A tryptophan on a helix of the coiled-coil domain-containing protein SCD2, from Pentapetalae, marks the site studied here, amid other aromatic side chains and a border of charged ones. The binder is a helical minibinder of 83 residues.

Target sequence, possibly a single domain: MDGFGNVFQACSTCIAELSLEEAEDVSFKESWLTYFWRRAKVHGVEEDIAEDRLHFWISRSATSPTSHDAVDVERGLTELRKLGIEQQIWEASRREIDQSSSLPVQYSGEEEDTTL

Starting binder: GLRRELRRFLRRVDRDLAELREVKRDEPDNRMVHFAKDNLKDIRADALKALERPSAASVARVAKAVRSGERITRRFVRAYRAR

Predicted starting complex, target first:
């Protein structure tokens, strides 16, 4: 009858085949996630989570992407957005620029008691 | 060899950075362009580190990262030029 069609279509959908373009999109997203968690670690943003996520995404970027990686990167990007990491990294990078260009003293920090 | 490939990747990254620098000059508050440039700088640093100790594995990682960086750059440059 028509059971073969349903089985094959379900398998094709489950595989979520990665074309060359799709695999490069996953690799880009892995690089993006690695970048943000590295910056989060550097700026002390969500440090415990950032350390774990940085190790995770570095390990995944060492292998060719699969359909599971495509799902994982979308979940990773959603997490990044929910935690406000992009905003926090943006604010930290703006503070770093302002401090390097406008600070006349040897201290920087919230009340000027932080040393270099 | 491996070192020649890494130098070729560095030239590609520097080209992408130059293109994104043009976009950022015209859109200085565009966060995504800022992040894309910063990511390319990280890729560049990884390629320079790989040049100190080239290996097939490190070249492969750099190649993957460079290609992803080119896709990012192309997307932003296309959007910028379409305006």
């Amino acid at each position: 009858m028509d059971g073969f069609g349903n089985v094959f279509q379900a398998c094709s959908t489950c595989i979520a085949e990665l074309s060359l373009e799709e695999a490069e999109d996953v690799s880009f997203k892995e690089s993006w996630l690695t970048y943000f968690w590295r910056r989060a670690k550097v700026h002390g943003v969500e440090e415990d989570i950032a350390e774990d996520r940085l190790h995770f995404w570095i390990s995944r970027s060492a292998t060719s992407p699969t359909s599971h990686d495509a799902v994982d990167v979308e979940r990773g990007l959603t997490e990044l957005r929910k935690l406000g990491i992009e905003q926090q990294i943006w604010e930290a990078s703006r503070r770093e620029i302002d401090q390097s260009s406008s600070l006349p003293v040897q201290y920087s920090g919230e009340e000027e008691d932080t040393t270099l | 060899g491996l070192r020649r490939e890494l130098r070729r990747f560095l030239r590609r990254v520097d080209r992408d950075l130059a293109e994104l620098r043009e976009v950022k000059r015209d859109e200085p508050d565009n966060r995504m362009v800022h992040f894309a440039k910063d990511n390319l700088k990280d890729i560049r640093a990884d390629a320079l580190k790989a040049l100190e100790r080239p290996s097939a594995a490190s070249v492969a990682r750099v190649a993957k990262a460079v290609r992803s960086g080119e896709r990012i750059t192309r997307r932003f440059v296309r959007a910028y030029r379409a305006r």

That tryptophan, target W90, touches R31, H34 and F35 on binder helix 2, while binder helix 3 lies against target E24, D25, F28 and W32. Computation, not measurement, supplies every structure and every verdict on whether a change strengthens, weakens or maintains binding. Each mutant of the binder is compared with the reference, the best design so far, initially the starting sequence.

Q: Binder R31 hydrogen-bonds to target Q87 and rests on W90, while binder R71, on helix 3, forms a salt bridge with target E24. What follows from R to E at position 31 with R to P at position 71?

A: The mutant ranks worse, and its placement is uncertain. Proline may disturb the helix, but the two changes cannot be separated here.

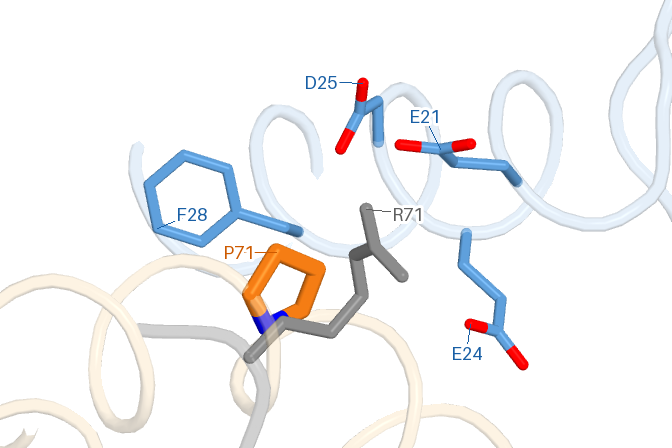
R to P at position 71 is laid onto the reference pose, with the old side chain gray, the new one orange and target E21, E24, D25 and F28 blue. In every panel, a dashed line is a polar contact in that particular model; only those that persist from model to model count as bonds in the text.

Q: What about R to V at position 31 alone, replacing the partner of target Q87 and W90?

A: This change is predicted to be deleterious. No reliable pose emerges, so contacts cannot explain it, though valine is short and generally a poor helix former.

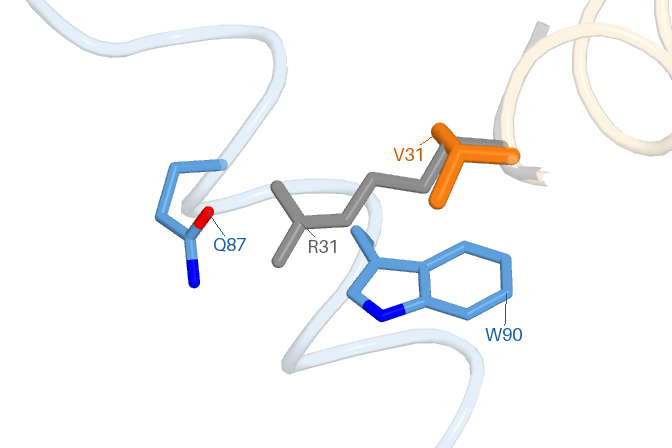
R to V at position 31 is overlaid on the reference pose beside target Q87 and W90.

Q: How does R to M at position 31 fare beside those same target residues?

A: It is predicted to be neutral, and the reference stands. In a shifted pose, methionine keeps the contact with target W90 without the hydrogen bond to Q87. A long, flexible side chain may matter more here than that bond.

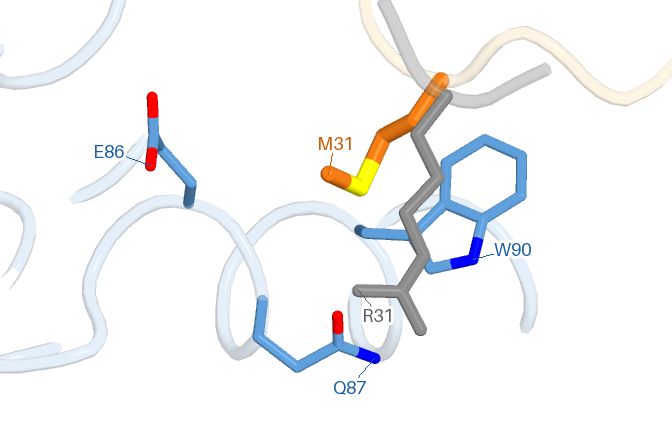
R to M at position 31 appears with target E86, Q87 and W90.

Q: Binder R71 pairs with target E24. What does R to I at position 71 do?

A: The mutant ranks better and becomes the reference. The pose shifts, binder I71 settles against target F28, and binder I72 gains contact with target S31. Covering an aromatic ring is plausibly worth more than this salt bridge.

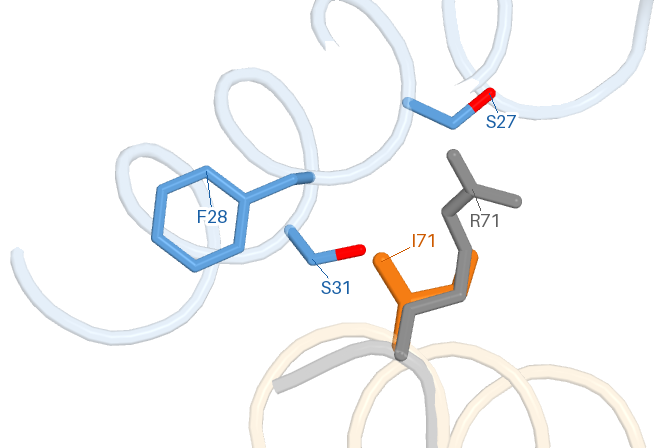
R to I at position 71 is shown in the new pose with target S27, F28 and S31.

Q: On helix 3, binder S68 grazes target S31, and binder R75 pairs with target D25 while leaning on F28. What comes of S to T at position 68 with R to L at position 75?

A: The pair ranks far worse and cannot be placed reliably. Leucine cannot form the salt bridge, a possible cause, although threonine may contribute.

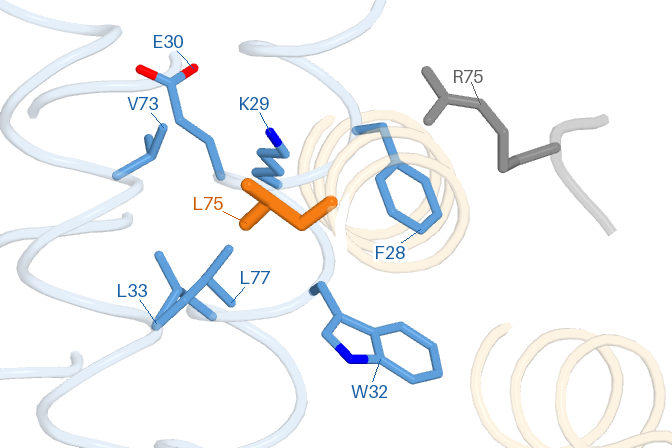
R to L at position 75 is laid onto the reference pose near target F28, K29 and W32.

Q: Binder F35 contacts target Y35, F36, I89 and W90, and binder N39, a turn along helix 2, touches target Y35. What about F to Q at position 35 with N to E at position 39?

A: Together they are predicted to be deleterious. The glutamine touches target W32, F36 and W90 and the glutamate touches target Y35, but binder D38 loses its salt bridge to target R39. Added polarity probably suits this aromatic patch poorly.

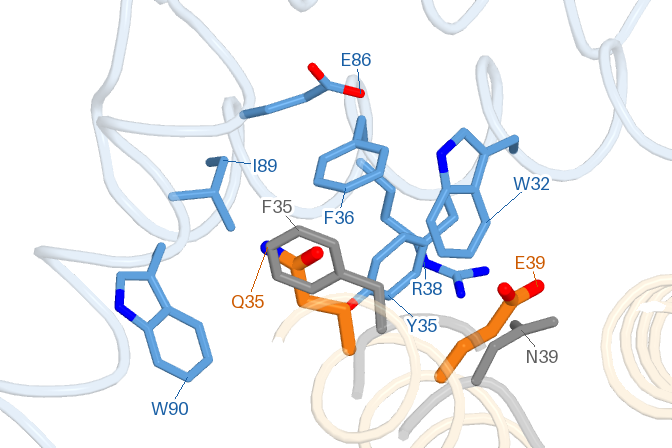
F to Q at position 35 and N to E at position 39 appear with target W32, Y35, F36, R38 and W90.

Q: Binder S68 only brushes target S31, whereas binder I72 lies against target F28, S31 and W32. How do S to K at position 68 and I to V at position 72 fare?

A: This mutant ranks far better, and both changes enter the reference. Binder K68 forms a salt bridge with target E30, and binder V72 still touches target F28 and W32. Binder N39 gains a hydrogen bond to target S31, while binder I71 and F76 reach target E24 and F28, respectively. The new charge pair and a closer fit may both help.

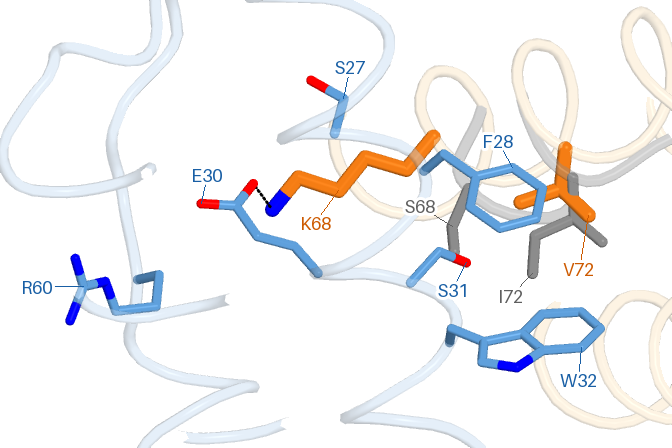
S to K at position 68 and I to V at position 72 are drawn with target F28, E30, S31 and W32.

Q: Binder V72 sits against target F28 and W32. What happens with V to L at position 72?

A: The change is predicted to be strongly deleterious. Leucine touches the same rings, but binder K68 no longer nestles against target E30. The bulkier side chain may disturb the seating of helix 3.

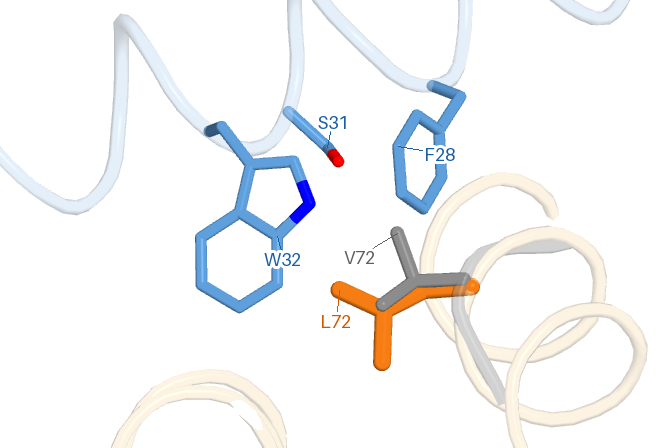
V to L at position 72 is shown in the new pose with target F28, S31 and W32.

Q: On helix 2, binder N39 hydrogen-bonds to target S31 and touches Y35, and binder D46 pairs with target R38. What of N to L at position 39 with D to I at position 46?

A: The mutant ranks far worse. In a shifted pose, leucine touches target S31 and Y35, isoleucine finds no lasting partner, and binder D42 loses its salt bridge to target R39. This stretch seems to need polar partners, though neither change is tested alone.

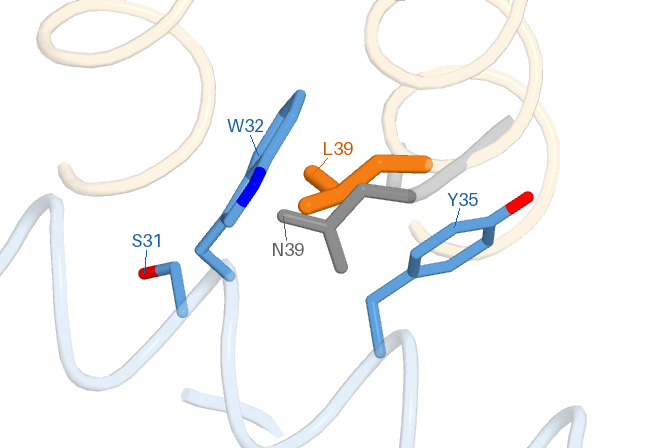
N to L at position 39 appears beside target S31, W32 and Y35.

Q: Binder K68 lies along target E30 and pairs with its charge. How does K to F at position 68 compare?

A: It ranks far worse. The ring meets target S27 and S31 instead, and binder D38 loses its hydrogen bond to target Y35. The new packing apparently cannot replace the salt bridge.

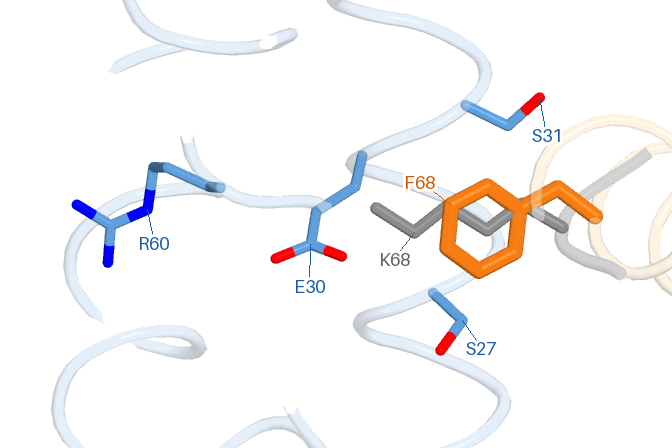
K to F at position 68 is drawn with target S27, E30, S31 and R60.

Q: And K to S at position 68, which returns the partner of target E30 to its starting identity?

A: The reversal is predicted to be strongly deleterious. Serine hardly reaches target S27 and S31, the pose moves, and binder D46 loses its salt bridge to target R38. With binder V72 retained, this isolates the lysine's contribution and suggests that it anchors the pose.

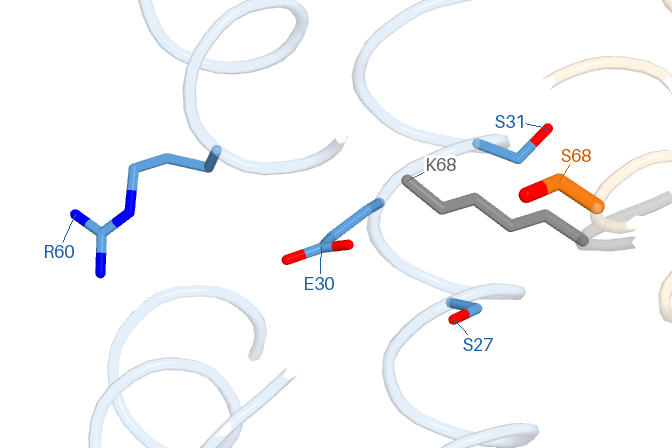
K to S at position 68 is shown near target S27, E30, S31 and R60.

Q: Binder D42, on helix 2, rests on target R38 and pairs with R39. What does D to E at position 42 do?

A: The mutant ranks far worse. Glutamate only skims target Y35 and R39, and the shifted binder loses its hydrogen bond to target S31 and a salt bridge to target R38. Charge is unchanged, so the extra length is the likely cause.

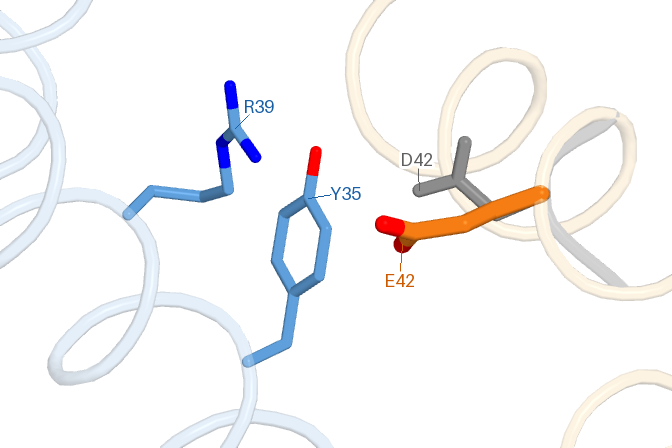
D to E at position 42 appears in the new pose with target Y35 and R39.

Q: On helix 2, binder H34 leans on target W90, and binder A36 grazes target W32. What follows from H to E at position 34 with A to W at position 36?

A: The combination is predicted to be strongly deleterious, with no dependable pose to explain why. Crowding by tryptophan and a charge beside target W90 are both possibilities.

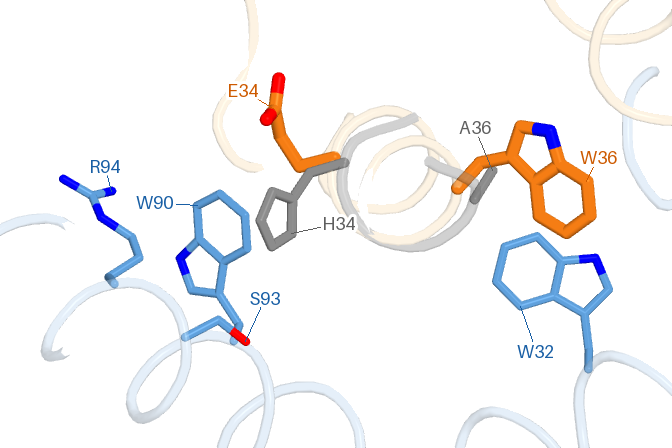
H to E at position 34 and A to W at position 36 are drawn with target W32, W90, S93 and R94.

Q: Binder L51, on helix 2, has no regular target partner, and binder G69, on helix 3, just brushes target S31. What about L to M at position 51 with G to W at position 69?

A: This mutant ranks worse. Methionine also lacks a partner, while tryptophan meets target S31, W32 and Y35. The pose shifts, and binder N39 trades its hydrogen bond with target S31 for one with R38. The added bulk may displace more useful contacts than it creates.

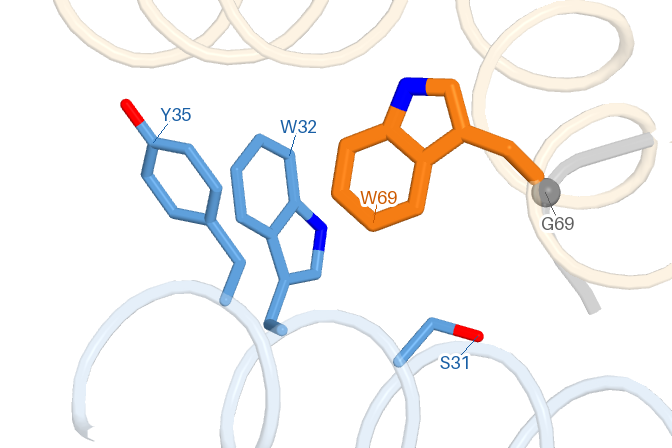
G to W at position 69 is shown with target S31, W32 and Y35.

Q: Binder F35 now sits among target W32, Y35, F36 and W90. How does F to Q at position 35 fare alone?

A: It ranks far worse. Glutamine still touches target F36 and W90 and hydrogen-bonds to the backbone of E86, but the binder moves and loses hydrogen bonds to target Y35 and S31. A polar amide probably fills this aromatic pocket poorly.

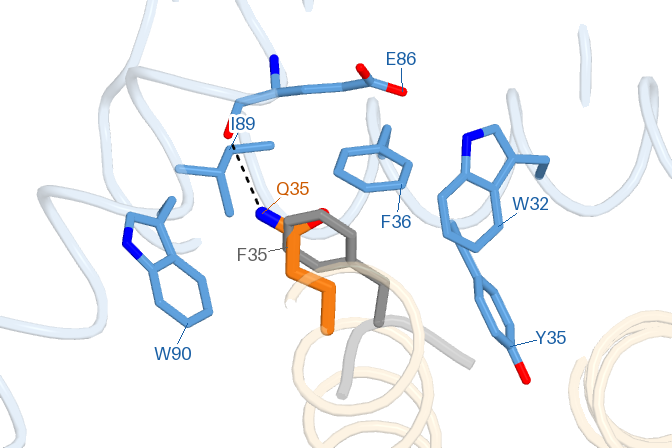
F to Q at position 35 appears among target W32, Y35, F36, E86 and W90.

Q: With binder F35 in that pocket and binder K68 paired with target E30, what comes of F to I at position 35 and K to L at position 68?

A: The pair is predicted to be strongly deleterious. Isoleucine keeps the same aromatic neighbours, while leucine meets target S27 and S31. Given the other mutants at position 68, the missing salt bridge could suffice, leaving isoleucine's effect unknown.

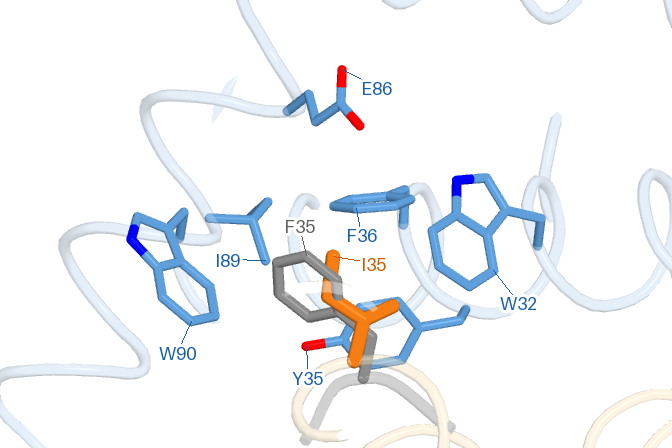
F to I at position 35 is drawn among target W32, Y35, F36 and W90.

The best design overall carries S to K at position 68, R to I at position 71 and I to V at position 72. It ranks far better than the start, and its interface is predicted with confidence.

Final binder: GLRRELRRFLRRVDRDLAELREVKRDEPDNRMVHFAKDNLKDIRADALKALERPSAASVARVAKAVRKGEIVTRRFVRAYRAR

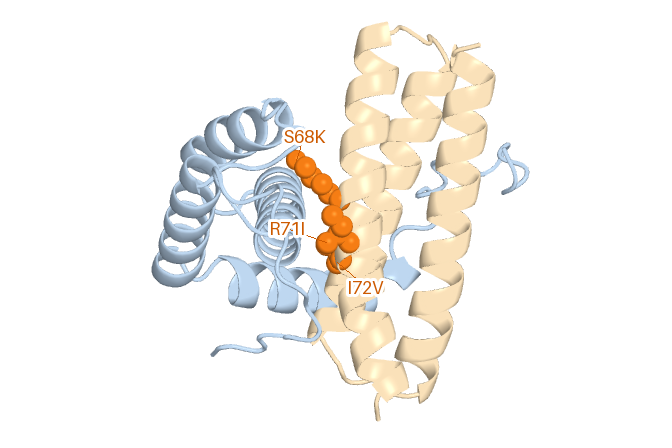
The whole final complex shows the target in pale blue and the binder in pale orange, with side chains that differ from the start as orange spheres.

The predictions favor a nonpolar centre bordered by well-matched polar groups. At the centre, binder F35 fits among target W32, Y35, F36 and W90, binder I71 covers target F28, and a compact valine at position 72 meets target F28 and W32. Position 31 accepts a long side chain, arginine or methionine, against target W90.

Around the border, they favor lysine at position 68 facing target E30, and the short aspartate at position 42 facing target R39. Binder N39, D46 and R75, partners of target S31, R38 and D25 respectively, seem worth keeping, though that evidence comes from paired changes. They disfavor glutamine at position 35, valine at 31, leucine at 72, glutamate at 42 and uncharged replacements at 68.